# Side-chain chemistry at a minibinder interface with a zinc ribbon protein

A surface that mixes exposed hydrocarbon with flexible, charged side chains poses a chemical problem: a binder must cover the nonpolar parts without stranding polar groups away from water. The putative zinc ribbon domain-containing protein from Bacilli presented such a site, formed mainly by a helix and a loop near its amino terminus.

Target sequence: MEKFCQSCGMPLTKSNQGTEANNGKSSKYCNLCYKNGNFTQPDISFEQMKQIGLEGIDHGNNGAIKKFILKLGYPMQLKNLSRWKK

Starting minibinder, 93 residues: SNMMWFWRRFLLIVREFERAKDKRAFARRIVDGFKRHLREHGEEHKTEDLRIVEDFAQALLDHPGDVERVAREFVRRVFGDDPRLDEVFAMFD

Predicted starting complex, target first:
């Protein structure tokens, strides 16, 4: 199992894995991004995913330093995930 | 966990510092970026947070051959002495 969702970058756990078409658990994607063998938002762009993530960090329950570091690093993480890597 | 997200993304930033041709400019961009972040969130009063980030940027410049240790010390300062941090640090080595 990947340590992070290869679509959105969230940590993967046994409780938040997405599902394959055969009802198996995804080893790569979380249940917000991937259901029944398909991405839940198949047409979302890299830039759109990035902005959603940055907004989510700002609205999260973290102090200023954590928000800053998470936002600064998120684009670097995102561009290297399997979904977005060229 | 929140610690895994932080450490993964933070390591990417620190590795960019290691690769930077102008490490002083990179360190300045970290501090200036955090000042901007505080301003944008109406949090300019958080002077201790700014000091923590400034200390980190300076520590990177002072110990360019030991950035991973500097990074771990910063994370402990941000998260406290949480025993789970050792497990998180080990996941990405």
């Amino acid at each position: 199992m990947e340590k992070f969702c290869q679509s959105c970058g969230m940590p993967l756990t046994k409780s938040n894995q997405g599902t394959e078409a055969n009802n198996g658990k995804s080893s790569k994607y979380c249940n917000l991004c991937y259901k029944n063998g398909n991405f839940t938002q198949p047409d979302i762009s890299f830039e759109q995913m990035k902005q959603i993530g940055l907004e989510g960090i700002d609205h999260g329950n973290n102090g200023a330093i954590k928000k800053f570091i998470l936002k600064l690093g998120y684009p670097m993480q995102l561009k290297n995930l399997s979904r977005w890597k060229k | 966990s929140n610690m895994m997200w932080f450490w993964r993304r933070f390591l990417l930033i620190v590795r960019e510092f290691e690769r930077a041709k102008d490490k002083r400019a990179f360190a300045r961009r970290i501090v200036d970026g955090f000042k901007r972040h505080l301003r944008e969130h109406g949090e300019e009063h958080k002077t201790e947070d700014l000091r923590i980030v400034e200390d980190f940027a300076q520590a990177l410049l002072d110990h360019p051959g030991d950035v991973e240790r500097v990074a771990r010390e910063f994370v402990r300062r941000v998260f406290g002495d949480d025993p789970r941090l050792d497990e998180v640090f080990a996941m990405f080595d």

All structures and effects on binding described here came from computational prediction, not laboratory measurement.

Binder helix 1 lay along the target helix from Lys66 to Gln77 and reached the loop bearing Phe4 and Pro11. Binder helices 2 to 4 gathered around target Ile65, while helix 5 met target Lys3 and Phe4. Each mutant was built from, and compared with, the running best.

## Helix 1 and the flanks of the site

The first mutant combined F6D and I13W. Binder Phe6 had rested against target Lys66, Ile69 and Leu70, and Ile13 against target Ile69, Leu72, Gly73 and Met76. Swapping in the pair was predicted to leave a far weaker binder. Asp6 retained only target Leu70, and Trp13 only Leu72. A carboxylate beside hydrocarbon and an oversized indole were both plausible causes.

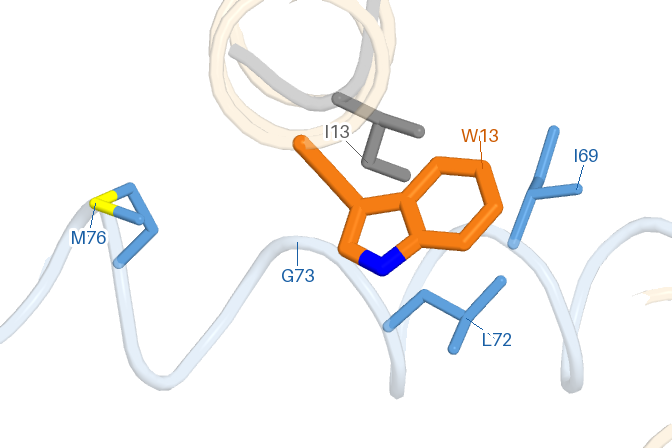
I13W, with the old side chain in gray, the new one in orange, and target Ile69, Leu72, Gly73 and Met76 in blue. Only one of the repeated predictions is pictured each time, with dashes for its possible hydrogen bonds; the description keeps to bonds found in a majority of the models.

L12I and L38M altered binder Leu12, which lay on target Met76 and Gln77, and binder Leu38, which grazed target Ala64. In the modelled complex, the pair reduced affinity. Ile12 kept the same partners, but Met38 made no stable contact and binder Ile13 lost target Met76. Branching closer to the backbone at position 12 may have disturbed its neighbour, although neither mutation was tested alone.

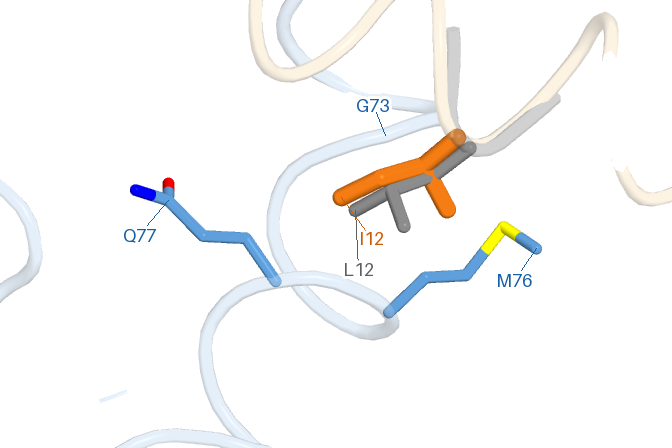
L12I beside target Gly73, Met76 and Gln77.

F79E replaced a helix 4 ring that had leaned on target Lys66. This variant was computed to be affinity-lowering. Glu79 formed a salt bridge with that lysine, while binder Met4 and Trp5 lost contacts with the target loop. An exposed ion pair competes with water, and probably did not repay the loss of a ring against the lysine's hydrocarbon stem.

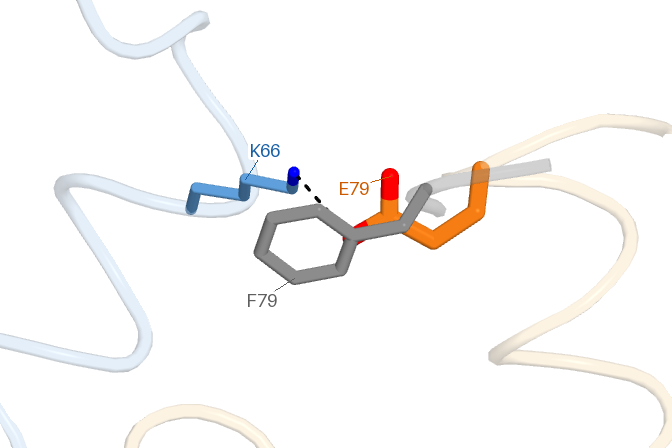
F79E beside target Lys66.

F6W and F34I changed binder Phe6, on target Lys66, Ile69 and Leu70, and binder Phe34, on target Ala64, Ile65 and Phe68. Together they were expected to give a much weaker binder. The binder shifted on the target, with Trp6 losing target Lys66 and Ile34 reaching only Phe68. The larger ring may not have fitted the original arrangement, but this mutant could not separate the two effects.

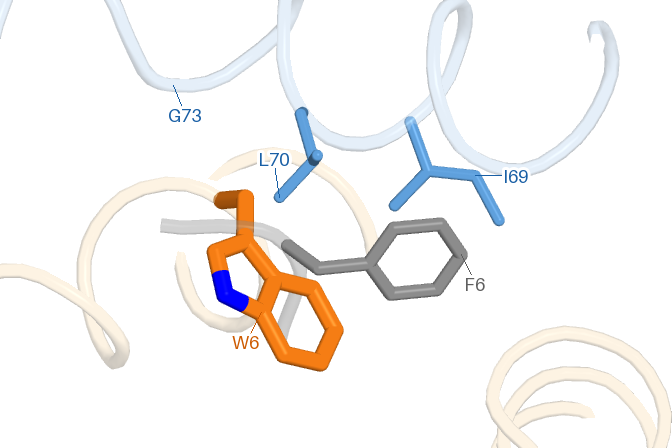
F6W near target Ile69, Leu70 and Gly73, with the old binder superimposed on the new pose.

M4F and L38Q replaced binder Met4, which touched target Phe4 and Pro11, and binder Leu38, at the edge of target Ala64. For the complex, this was a predicted affinity-reducing change. The new ring only brushed target Phe4, Gln38 found no lasting partner, and binder Phe34 lost target Ala64. A rigid ring may follow the loop less well than methionine, or a polar amide may have unsettled helix 2.

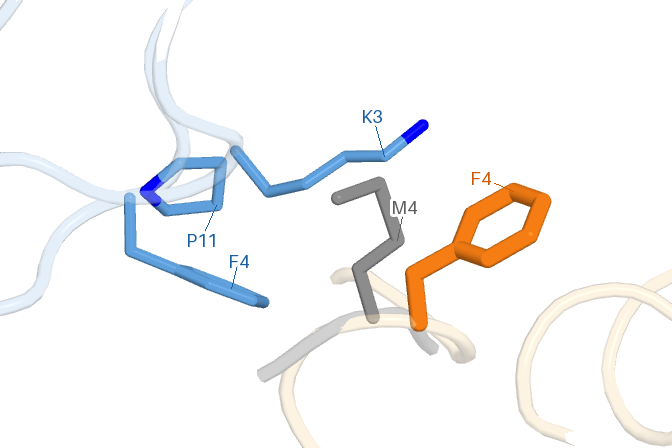
Binder mutation M4F near target Lys3, Phe4 and Pro11.

## Around target Ile65, Phe68 and Ile69

E16A and I30F changed binder Glu16, which lay against target Met76, and binder Ile30, which scarcely reached target Phe68. The variant was predicted to be affinity-enhancing and became the running best. Phe30 now covered target Phe68, Ile69 and Leu72, whereas Ala16 only skimmed Met76. Burial of that nonpolar patch was a likely explanation, though removing the glutamate may also have contributed.

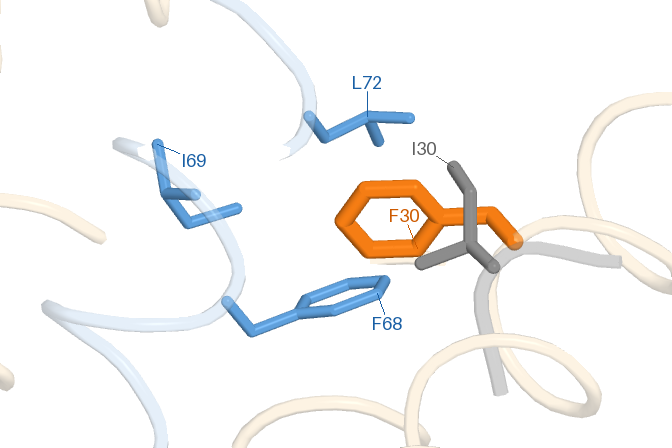
I30F with target Phe68, Ile69 and Leu72.

D49T and V75A altered binder Asp49, which sat against target Ile65, and binder Val75, which had no persistent target contact. Introducing both was predicted to yield a stronger binder, and they were carried forward. Thr49 still touched target Ile65, Ala75 stayed out of the interface, and binder Phe6 lost target Leu70. An uncharged, methyl-bearing threonine plausibly suited isoleucine better than a carboxylate did, but an effect of Ala75 within the binder could not be excluded.

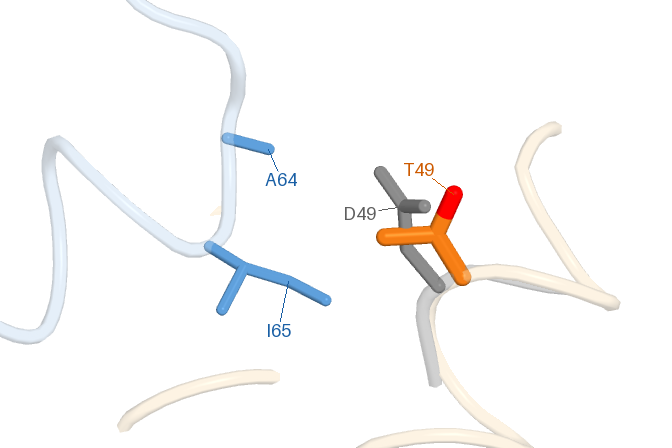
D49T beside target Ala64 and Ile65.

M4F and F6I replaced binder Met4, on target Phe4 and Pro11, and binder Phe6, on target Lys66 and Ile69. In the modelled complex, affinity fell sharply. The ring at position 4 kept only target Phe4, and Ile6 exchanged target Ile69 for Leu70. A hydrogen bond from binder Asn2 to target Asn62, present in the running best, also disappeared. Poorer fit at either mutated position could have been responsible.

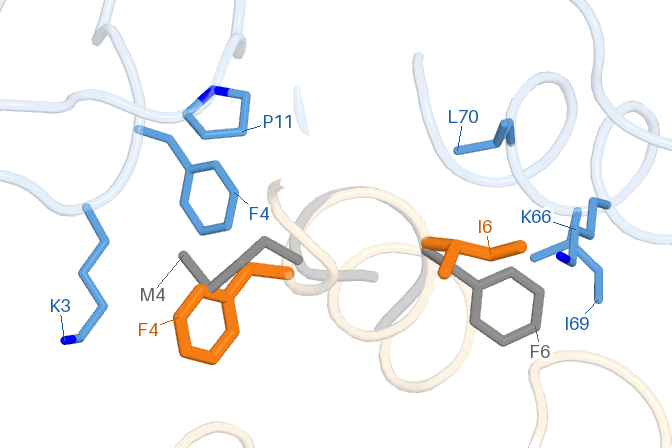
F6I and M4F with target Lys3, Phe4, Pro11, Lys66, Ile69 and Leu70.

I52Y and V78K changed binder Ile52 and Val78, which both bordered target Ile65, with the valine also meeting target Lys66. The variant was classed as affinity-lowering in the prediction. Tyr52 hardly touched target Ile65, while Lys78 kept that contact but lost Lys66. The tyrosine may have been too bulky, and the added positive charge may have repelled the target lysine.

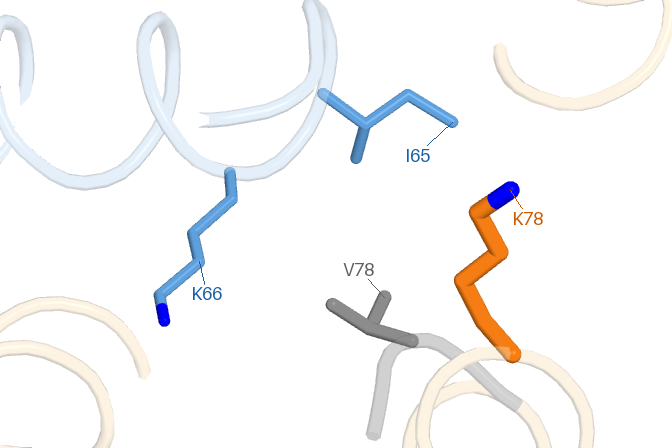
V78K beside target Ile65 and Lys66.

## Along the target helix toward Gln77

L12H and I13S replaced binder Leu12, on target Met76 and Gln77, and binder Ile13, on target Ile69, Leu72 and Gly73. Swapping them in was predicted to weaken binding greatly. Neither new residue held a steady contact, and binder Arg9 lost its hydrogen bond to the backbone of target Leu70. The polar replacements probably left this largely nonpolar stretch uncovered.

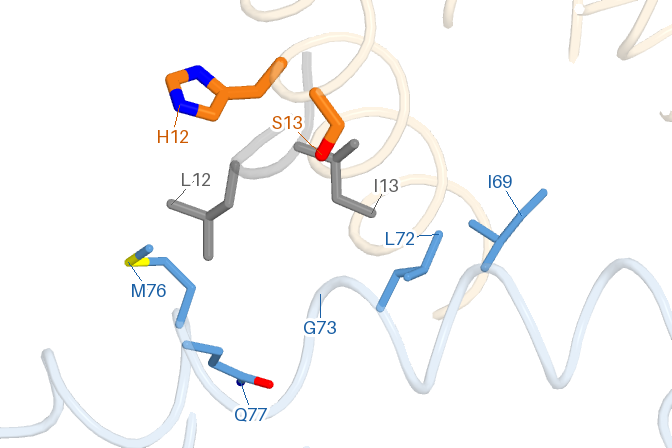
I13S and L12H with target Ile69, Leu72, Gly73, Met76 and Gln77.

G33W and F79Y altered binder Gly33, in marginal contact with target Phe68, and binder Phe79, against target Lys66. For the complex, the change was computed to be roughly affinity-neutral, and it was not retained. Trp33 reached target Phe68 and Leu72, while Tyr79 stayed on Lys66. Because binder Phe30 already covered the same patch, the tryptophan may have had little to add.

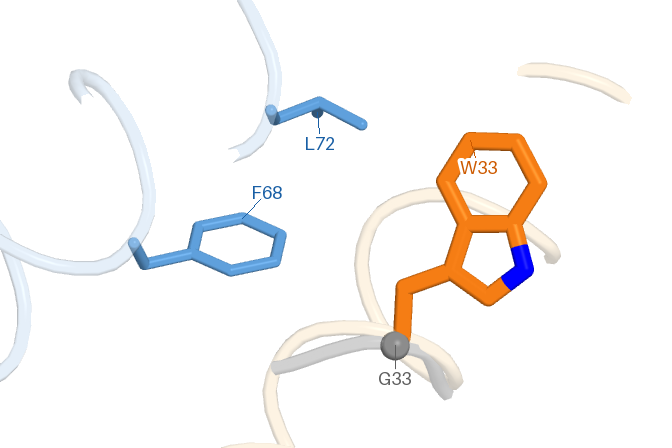
G33W beside target Phe68 and Leu72.

## The amino-terminal loop and the edges of the target helix

W5Y and F92Y changed binder Trp5, then on target Met10 and Pro11, and binder Phe92, on target Phe4. This variant was predicted to be affinity-lowering. Both tyrosines kept their predecessors' partners, so the contacts did not explain the result.

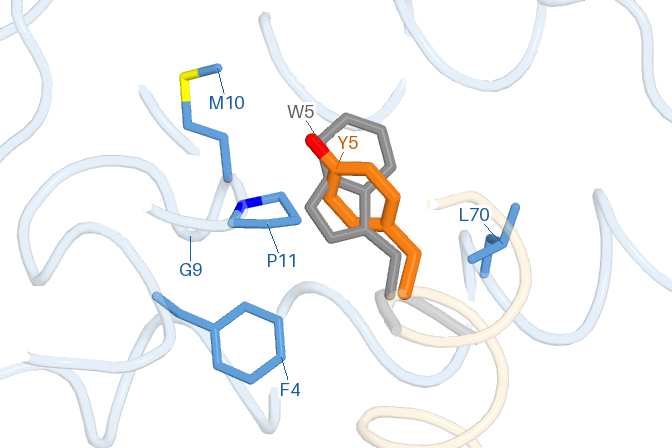
W5Y with target Phe4, Gly9, Met10, Pro11 and Leu70.

F34I, now alone, replaced the binder ring that spanned target Ala64, Ile65 and Phe68. The swap was expected to leave an about equally good binder, and the running best was unchanged. Ile34 touched only target Phe68, and binder His37 lost its hydrogen bond to the backbone of target Ala64. This tolerance pointed to F6W as the cause of the earlier pair's large loss, although binder Phe30, absent then, might have compensated here.

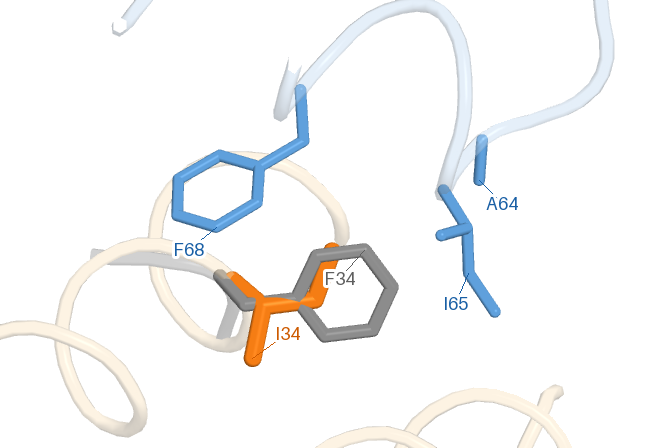
F34I with target Ala64, Ile65 and Phe68.

R9W was paired with F79Y. Binder Arg9 had lain across target Leu70, Gly73 and Tyr74, hydrogen bonding to the Leu70 backbone and to Gln77, while binder Phe79 met target Lys66. In the modelled complex, the pair was strongly affinity-reducing. Trp9 rested on target Gly73, Met76 and Gln77 without those bonds, and binder Leu12 lost its hold on the latter two. Tyr79 kept its contact and had appeared in a neutral mutant, making loss of the arginine the likelier cause.

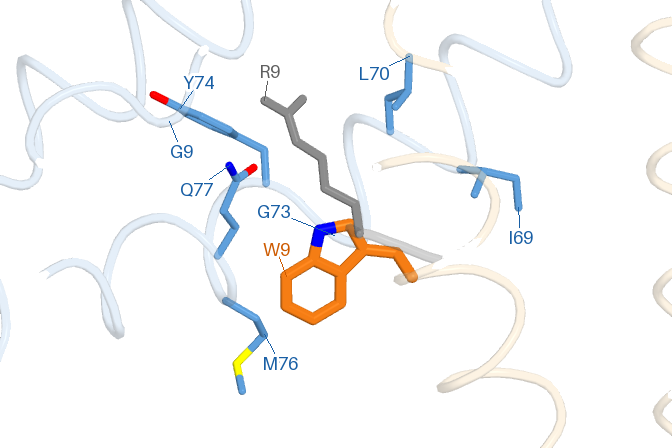
R9W with target Gly9, Ile69, Leu70, Gly73, Tyr74, Met76 and Gln77.

W5A removed the binder indole that lay on target Met10 and Pro11. The variant was computed to be affinity-enhancing and became the running best. Ala5 only grazed target Phe4, Pro11 and Leu70, while binder Phe92 gained contact with target Lys3. A bulky ring here may have hindered the binder's settling against the loop, though the contacts gave limited evidence for this.

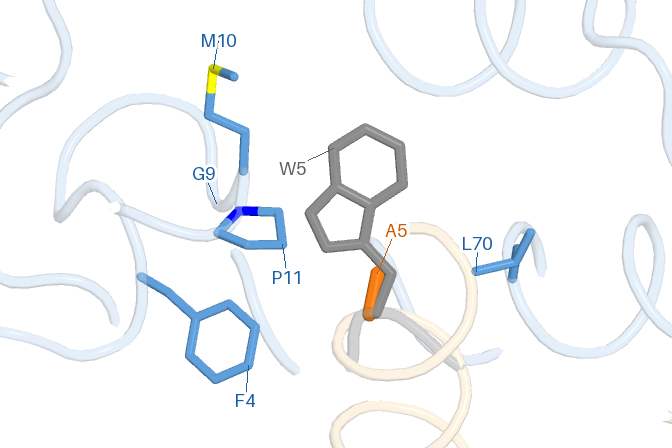
W5A with target Phe4, Gly9, Met10, Pro11 and Leu70.

H37S was combined with F92I. Binder His37 had touched target Ala64, Lys67 and Phe68 and hydrogen bonded to the Ala64 backbone, while binder Phe92 met target Lys3 and Phe4. Substituting both was predicted to leave binding about as strong, and neither was kept. Ser37 merely brushed target Phe68, and Ile92 retained target Phe4. Binder His41 gained contact with target Lys67, perhaps offsetting the losses.

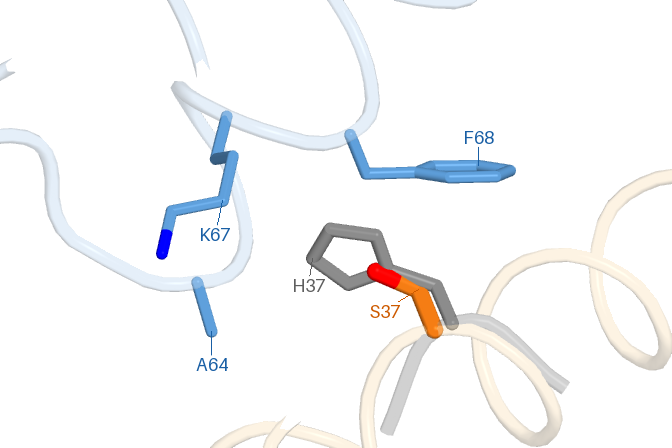
H37S with target Ala64, Lys67 and Phe68.

M4A and R9A shortened binder Met4, on target Phe4 and Pro11, and binder Arg9, which bridged target Leu70 and Gln77. For the complex, this was a large predicted reduction in affinity. Ala4 kept only target Phe4, and Ala9 touched target Ile69, Leu70 and Gly73 without hydrogen bonding. The result again suggested that the arginine mattered, although the shorter side chain at position 4 may have shared the cost.

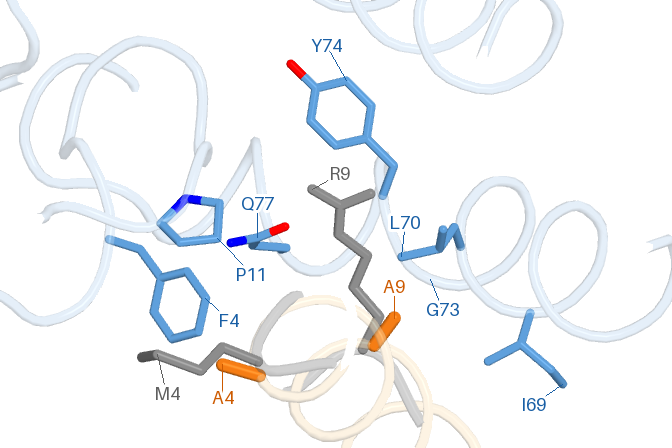
R9A and M4A with target Phe4, Pro11, Ile69, Leu70, Gly73, Tyr74 and Gln77.

## The interface as a whole

The best design overall carried W5A, E16A, I30F, D49T and V75A. Its interface was modelled with confidence, and it was predicted to bind far better than the starting design.

Final sequence: SNMMAFWRRFLLIVRAFERAKDKRAFARRFVDGFKRHLREHGEEHKTETLRIVEDFAQALLDHPGDVERVAREFARRVFGDDPRLDEVFAMFD

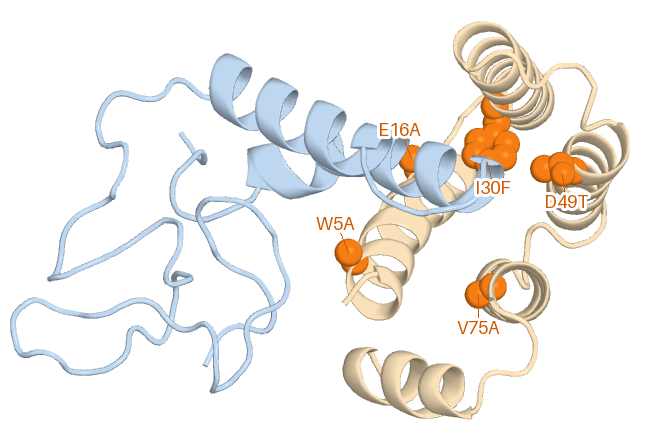
The final complex, with the target in pale blue, the binder in pale orange, and side chains that differ from the start as orange spheres.

The predictions favored close nonpolar coverage of the target helix, with binder helix 1 carrying much of the interface: phenylalanine at position 6, branched aliphatic residues at 12 and 13, and arginine at 9 to hydrogen bond with target Leu70 and Gln77. Every large predicted loss involved position 6, 9 or 13, though always alongside a second mutation. The favored binder also placed a ring at 30 over target Phe68, Ile69 and Leu72, and compact, uncharged residues at 49, 52 and 78 around target Ile65. It kept an aromatic residue at 79 against target Lys66, and met the loop with a flexible methionine at 4 and a small residue at 5. Binder positions 33, 34 and 37 appeared more tolerant.

The predictions disfavored mutants that brought charged or polar groups onto the nonpolar centre of the site, enlarged binder residues 6 or 13, removed Arg9, or traded the ring at 79 for a salt bridge.